Engineer: The target is a DUF4183 domain-containing protein from Brevibacillus.

Target sequence: MNNRVRHYVVTRDINPKNQAGCSPLALMGPLGCPLIFPRQPSAPQSPTLLRGETFQYTAIADGVRNVYTSGDAVPQFSTSGILDPGTFTFASLFINGILQPPHSYVIQPGTLILSDVPVQGAPIIIQFVRIISQ

Starting nanobody: QVQLVETGGGLVQPGGSLRLSCTASGFTFPPYIMYWVRQAPGKGLEWLSGIYGRIDYPSYARSVKGRFTISRDNAKNTLYLQMNSLQPDDTAVYFCVKEPDGEDYWGAEKYWGQGTQVTVSS

Modelled complex:
């Protein structure tokens, strides 16, 4: 699915694989070839979808703790525990259905740290998104 | 095999202090998730305090905040709970708990110590 529109741009780029008329042996005439063969310009591209994976952690607040762990997951409403921060692109936290600002919580491996104690019975939901580049 | 052994319990008078120790083996210390739980006679388990993450973020239940201090000594593979201003209501068996950390664990098993008795009485 890498359909690309080519644009021709004449620049001073030097093609690393050998520009036309600029080789080590050909440099003796006009020495110091500039970027005489532009790299193929990055064609304007049709947008392509990146592959994304999503995971959900769901726990129920006990009204006492401000820290929740993967062990608190409700299995029937979860597809993962609390993921390591380096393994996802971004996450969204919902408490009692309300999206939480990122500065009000911290995610660490297996651990969610909240600034306040959620009310007992409130669903604590994290959606993790991992965006995969090819 | 993961093992957690609590020590430092005993009898103390009201207003007194104790320091509990939990010596750990069978895994790479420090883990991201360790905490203390107690069970008073005839009652359920009560989470007291945890230490979380590689930066040792401490968290406390409201019932013990200001009186109890959790800490960790990585060189000794030991988790501590310093308990001050103890009252008769603090009488319980105190347990050290470790949970798996990192990766996609959910519903993961917890590792428990055997517990240490703390009795606060005149």
């Amino acid at each position: 699915m890498n359909n690309r529109v080519r644009h021709y741009v004449v620049t001073r780029d030097i093609n690393p694989k050998n520009q036309a008329g600029c080789s080590p042996l050909a440099l003796m005439g006009p020495l110091g070839c500039p970027l005489i063969f532009p790299r193929q310009p990055s064609a304007p591209q049709s947008p392509t979808l990146l592959r994304g994976e999503t995971f959900q952690y769901t726990a129920i607040a006990d009204g006492v703790r401000n820290v929740y762990t993967s062990g608190d997951a409700v299995p029937q409403f979860s597809t993962s525990g609390i993921l390591d921060p380096g393994t996802f692109t971004f996450a969204s936290l919902f408490i009692n259905g309300i999206l939480q600002p990122p500065h009000s919580y911290v995610i660490q491996p297996g651990t969610l740290i909240l600034s306040d104690v959620p009310v007992q019975g409130a669903p604590i939901i994290i959606q993790f998104v991992r965006i995969i580049s090819q | 095999q993961v093992q957690l052994v609590e020590t430092g319990g005993g009898l103390v008078q009201p207003g007194g202090s104790l320091r509990l120790s939990c010596t750990a083996s069978g895994f790479t210390f420090p883990p991201y998730i360790m905490y203390w739980v107690r069970q008073a006679p005839g009652k359920g388990l009560e989470w007291l305090s945890g230490i979380y993450g590689r930066i040792d973020y401490p968290s406390y239940a409201r019932s013990v905040k200001g009186r109890f201090t959790i800490s960790r000594d990585n060189a000794k593979n030991t988790l501590y709970l310093q308990m001050n201003s103890l009252q008769p209501d603090d009488t319980a068996v105190y347990f050290c708990v470790k949970e798996p950390d990192g990766e996609d664990y959910w519903g993961a098993e917890k590792y428990w110590g055997q517990g240490t008795q703390v009795t606060v009485s005149s």

Analyst: Every structure and binding effect discussed here is predicted by computation, not measured.

Engineer: Numbering each chain sequentially, what does changing the binder's isoleucine 33 to leucine do?

Analyst: Computed binding goes down sharply. Ile33, in CDR1, rests against the target's Thr69, while the mutant has no reliable predicted pose. Leucine is the same size but branches differently, so shape may matter here.

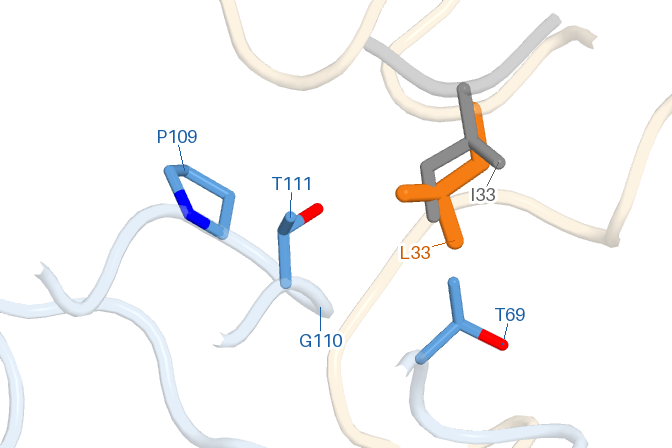
Isoleucine 33 to leucine, with the old side chain gray, the new one orange, and target Thr69, Pro109, Gly110 and Thr111 blue. Dashes in these pictures mark polar contacts in a single prediction; the discussion ignores those that don't recur across predictions.

Engineer: And tyrosine 105 to proline, in CDR3?

Analyst: That is expected to hurt badly. Tyr105 only grazes the target's Ser70, yet the mutant cannot be placed with confidence. Proline restricts the backbone and might disturb neighboring Trp106, which lies across a broad patch of the target.

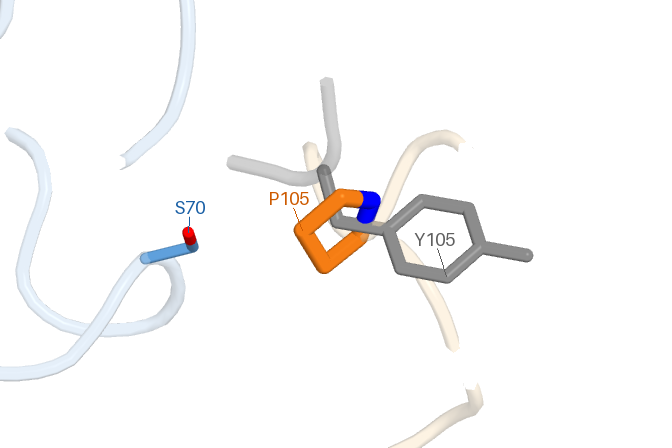
Tyrosine 105 to proline, beside target Ser70.

Engineer: What about proline 100 to leucine, in the same loop?

Analyst: Predicted affinity is higher, and this becomes the best design so far. Neither residue keeps a steady contact with the target, so the contacts don't explain the gain. Removing proline may let CDR3 settle differently.

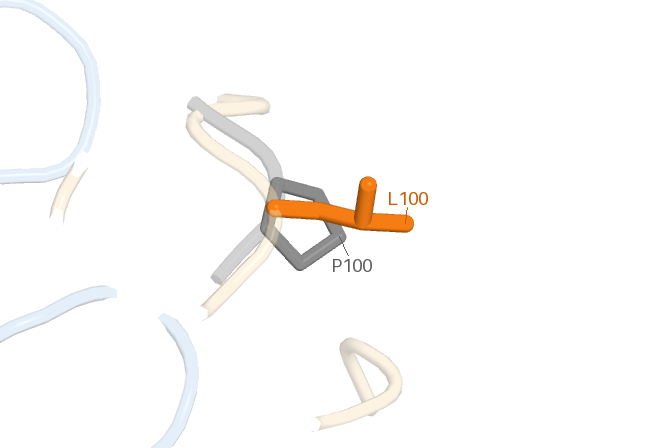
Proline 100 to leucine, with no target residue close enough to draw.

Engineer: With Leu100 carried forward, how does glutamate 103 to aspartate fare?

Analyst: Computed binding goes down. Both versions of this CDR3 residue touch the target's Leu83. Aspartate keeps the charge with a shorter reach, but the contacts show no clear cause for the loss.

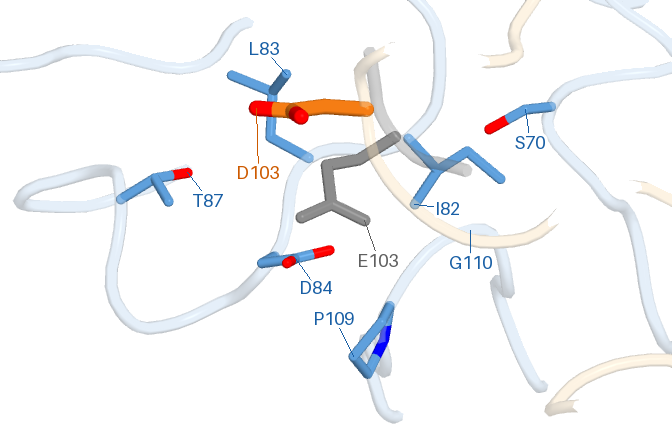
Glutamate 103 to aspartate, with target residues including Ile82, Leu83 and Asp84.

Engineer: What happens with isoleucine 33 to asparagine?

Analyst: Predicted affinity is far lower. A polar amide replaces the hydrophobic side chain against the target's Thr69, and no dependable pose emerges. In these surroundings, the amide may not make up for the lost packing.

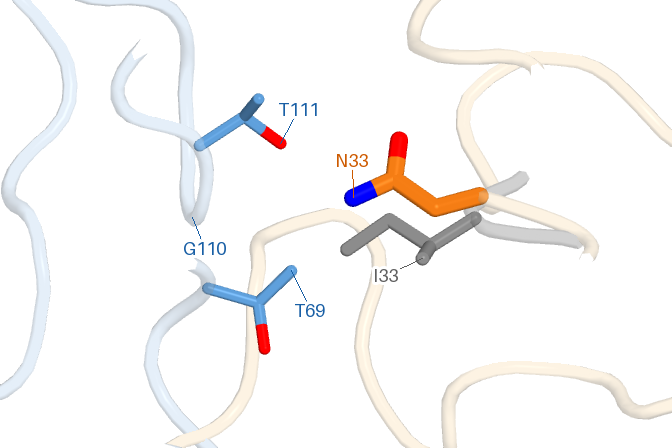
Isoleucine 33 to asparagine, laid onto the earlier pose near target Thr69, Gly110 and Thr111.

Engineer: And glutamate 99 to aspartate, in CDR3?

Analyst: It is expected to hurt a great deal. Either acid hydrogen-bonds to the target's Thr69. The mutant even adds a salt bridge from binder Glu103 to target Arg130 and brings binder Lys110 against target Gly71, so the contacts leave the drop unexplained.

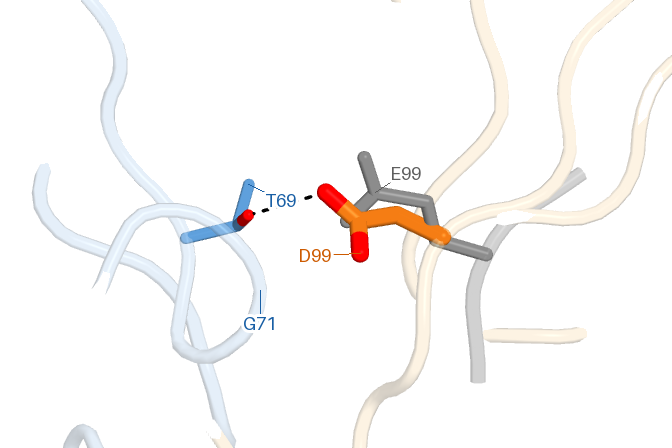
Glutamate 99 to aspartate, with target Thr69 and Gly71.

Engineer: In CDR2, what does arginine 54 to aspartate do?

Analyst: Computed binding goes down steeply. Arg54 lightly brushes the target's Gln108 and Pro109, and with aspartate the pose is uncertain. The reversed charge or shorter side chain could be responsible, but such faint contacts don't settle it.

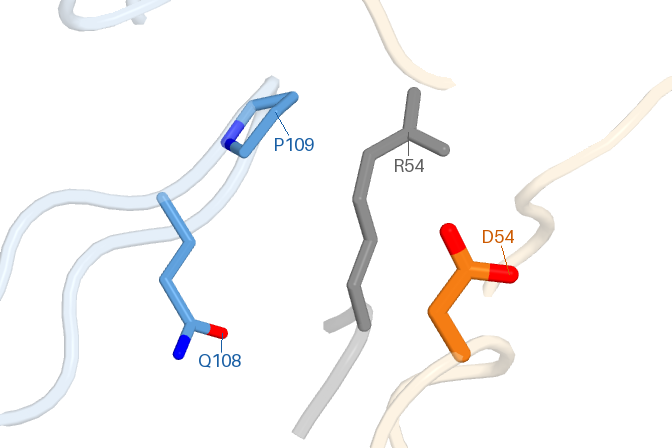
Arginine 54 to aspartate, near target Gln108 and Pro109.

Engineer: Suppose a mutant combines isoleucine 33 to asparagine, glutamate 99 to aspartate, glutamate 103 to aspartate and lysine 110 to aspartate.

Analyst: Its predicted affinity is much lower. Beforehand, binder Ile33 and Glu99 meet target Thr69, binder Glu103 meets target Leu83, and Lys110 in CDR3 has no stable partner. Afterward there is no trustworthy pose, and no single replacement can be blamed. The Leu100 mutant remains the best design so far.

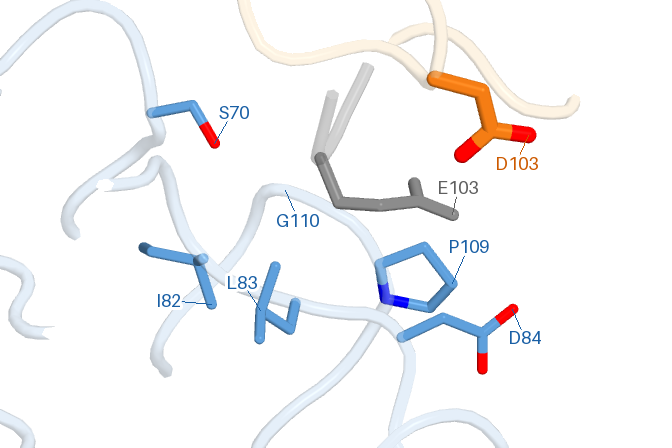
Glutamate 103 to aspartate in the combined mutant, laid onto the earlier pose near target Ile82, Leu83 and Asp84.

Engineer: How about serine 59 to threonine?

Analyst: That is expected to hurt severely. Ser59, in CDR2, hydrogen-bonds to the target's Asn66. Threonine keeps the hydroxyl, but the mutant finds no convincing placement, perhaps because the added methyl group crowds the site.

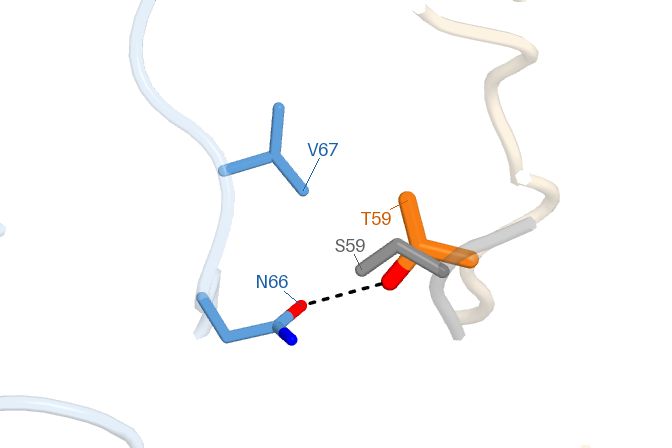
Serine 59 to threonine, with target Asn66 and Val67.

Engineer: Suppose a mutant combines phenylalanine 29 to lysine, isoleucine 33 to asparagine, glutamate 99 to aspartate and lysine 110 to arginine.

Analyst: Computed binding goes up, making this the best design so far. Where Lys110 had no lasting contact, binder Arg110 forms a salt bridge with target Asp72, lies against target Gly71 and hydrogen-bonds to its backbone, despite the like charge of target Arg65 nearby.

Binder Asn33 keeps the contact with target Thr69 and adds a hydrogen bond to target Thr111, while binder Asp99 touches and hydrogen-bonds to Thr69. Lys29, in CDR1, has no steady partner, just like Phe29. Elsewhere, binder Ile55 meets target Gln108, and binder Tyr52 leaves Thr111.

Asn33 and Asp99 were each strongly unfavorable alone, so their effects appear to depend on context. Arg110 may anchor a pose that suits them, but no mutant isolates its contribution.

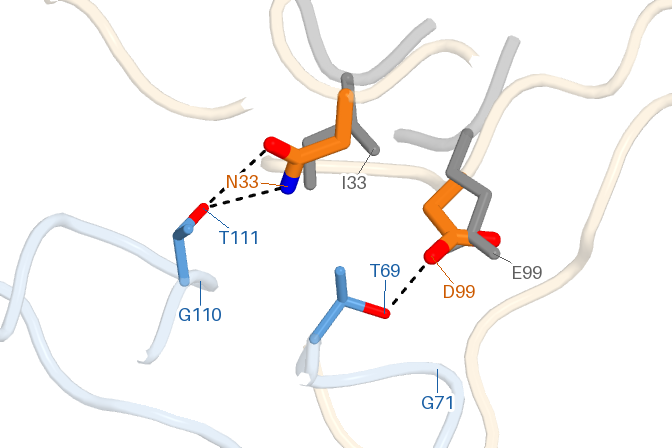
Isoleucine 33 to asparagine and glutamate 99 to aspartate, with target Thr69, Gly71, Gly110 and Thr111.

Engineer: Keeping those four, what about tyrosine 52 to phenylalanine, glycine 53 to glutamate, arginine 54 to isoleucine and isoleucine 55 to tyrosine?

Analyst: Predicted affinity is far lower. In the unaltered CDR2, Tyr52 sits against target Val67 and Thr69, Gly53 skims target Gln108 and Thr111, and Ile55 touches Gln108. Binder Arg54 has a backbone hydrogen bond with Gln108 and leans on target Pro109. The rewritten loop gives no reliable pose, so the individual effects can't be separated.

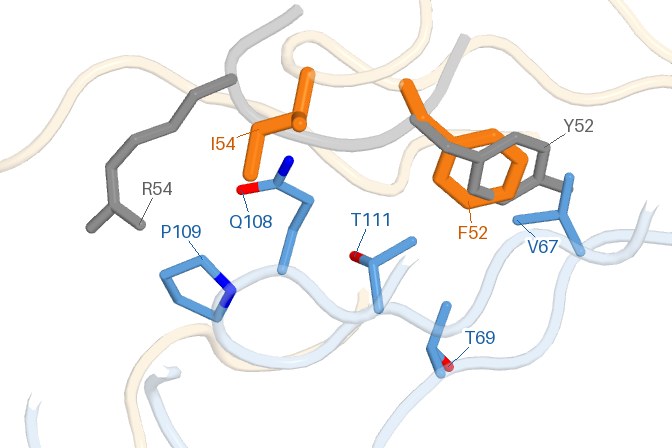
Tyrosine 52 to phenylalanine and arginine 54 to isoleucine, with target Val67, Thr69, Gln108, Pro109 and Thr111.

Engineer: And isoleucine 55 to glycine by itself?

Analyst: It is expected to help, and becomes the best design so far. Position 55 gives up its contact with target Gln108. Binder Arg54 also loses its hold on target Gln108 and Pro109, and binder Asn33 no longer rests on target Thr69.

In exchange, binder Leu100 settles against target Ser70 and Gly71, and binder Gly102 makes a backbone-to-backbone hydrogen bond with Pro109. A smaller, more flexible CDR2 may let CDR3 sit closer.

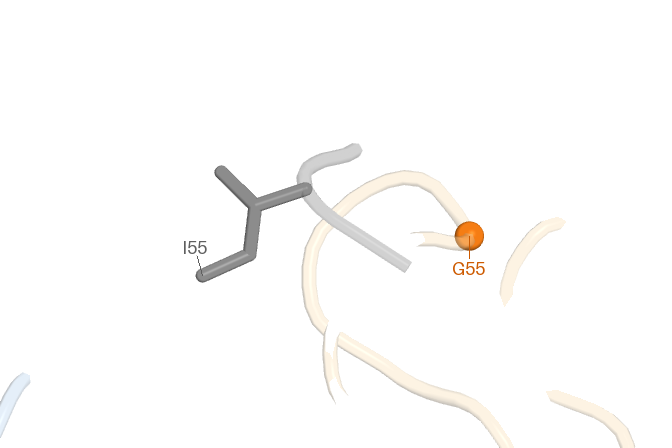
Isoleucine 55 to glycine, with the old binder laid onto the new pose and no target residue close enough to draw.

Engineer: With Gly55 in place, what does glycine 53 to histidine do?

Analyst: Computed binding goes down. Gly53 scarcely reaches the target's Gln108, whereas histidine lies against it. The fuller contact may come at the cost of a CDR2 conformation that glycine allows.

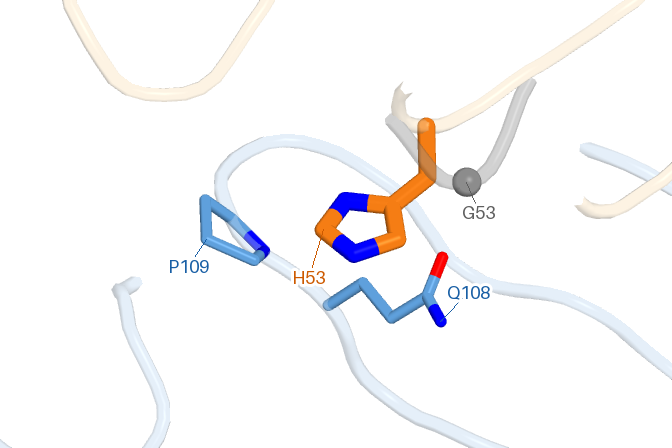
Glycine 53 to histidine, near target Gln108 and Pro109.

Engineer: What about aspartate 101 to serine, in CDR3?

Analyst: Predicted affinity is much lower. Asp101 only brushes target Pro109 and Gly110, while serine touches target Ser70 and hydrogen-bonds to the backbone of target Gly71. However, binder Leu100 loses its contacts with Ser70 and Gly71. That may outweigh both the new bond and the relief of binder Asp99 no longer sitting near the like-charged target Asp72.

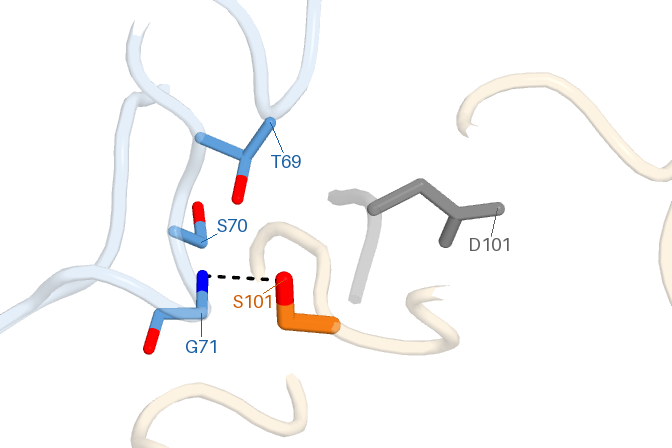
Aspartate 101 to serine, with the old binder laid onto the new pose near target Thr69, Ser70 and Gly71.

Engineer: How does a mutant fare with arginine 54 to tyrosine, tyrosine 57 to methionine, serine 59 to tyrosine and arginine 110 to lysine?

Analyst: Together they are expected to hurt greatly. Binder Arg54 only grazes target Pro109, but binder Tyr57 and Ser59 both hydrogen-bond to target Asn66, and Tyr57 also covers target Val67 and Ile113. Binder Arg110 holds target Gly71 and Asp72. The mutant has no dependable pose, plausibly because several anchors change at once.

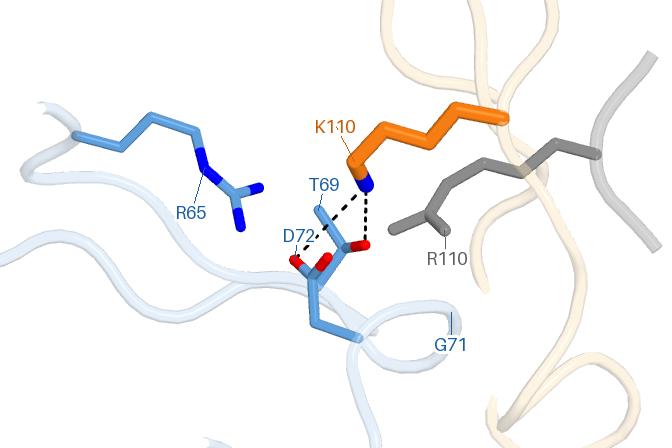
Arginine 110 to lysine, with target Arg65, Thr69, Gly71 and Asp72.

Engineer: Which design is best overall?

Analyst: The one carrying Lys29, Asn33, Gly55, Asp99, Leu100 and Arg110. Its predicted affinity is far higher than the starting nanobody's, and its interface is modelled with confidence.

Final sequence: QVQLVETGGGLVQPGGSLRLSCTASGFTKPPYNMYWVRQAPGKGLEWLSGIYGRGDYPSYARSVKGRFTISRDNAKNTLYLQMNSLQPDDTAVYFCVKDLDGEDYWGAERYWGQGTQVTVSS

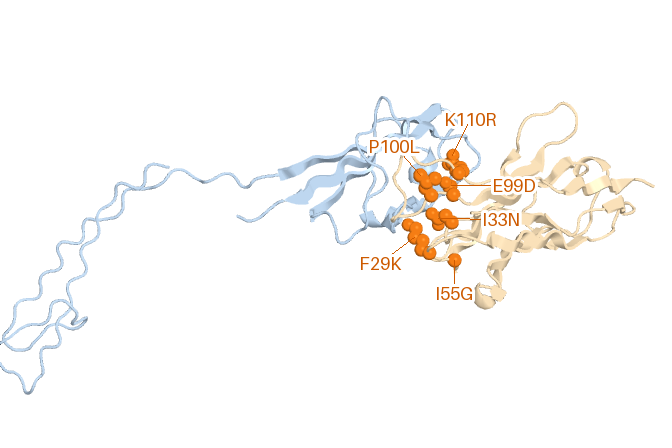
The final complex, with the target pale blue, the binder pale orange and side chains that differ from the start as orange spheres.

Engineer: So what does this target want from a binder?

Analyst: The predictions favor aromatic packing combined with closely fitted polar contacts. Framework Trp47 covers target Val64 and Arg65, binder Tyr52 and Tyr57 meet target Val67, and binder Trp106 spans target Ala73, Pro75 and Ser78 through Gly81. None of these aromatics was replaced alone, so their importance is inferred from the structures.

The favored polar contacts are a small hydroxyl at binder position 59 for target Asn66 and, as a set, Asn33 for target Thr111, Asp99 for target Thr69 and Arg110 for target Gly71 and Asp72. Within the binder's loops, the predictions prefer leucine at 100, glycine at 53 and 55, aspartate at 101 and glutamate at 103.

They argue against leucine at 33, aspartate at 54, threonine at 59, proline at 105, and introducing Asn33 or Asp99 alone. They also caution against chasing an extra contact, since a mutant can gain one while its computed binding goes down.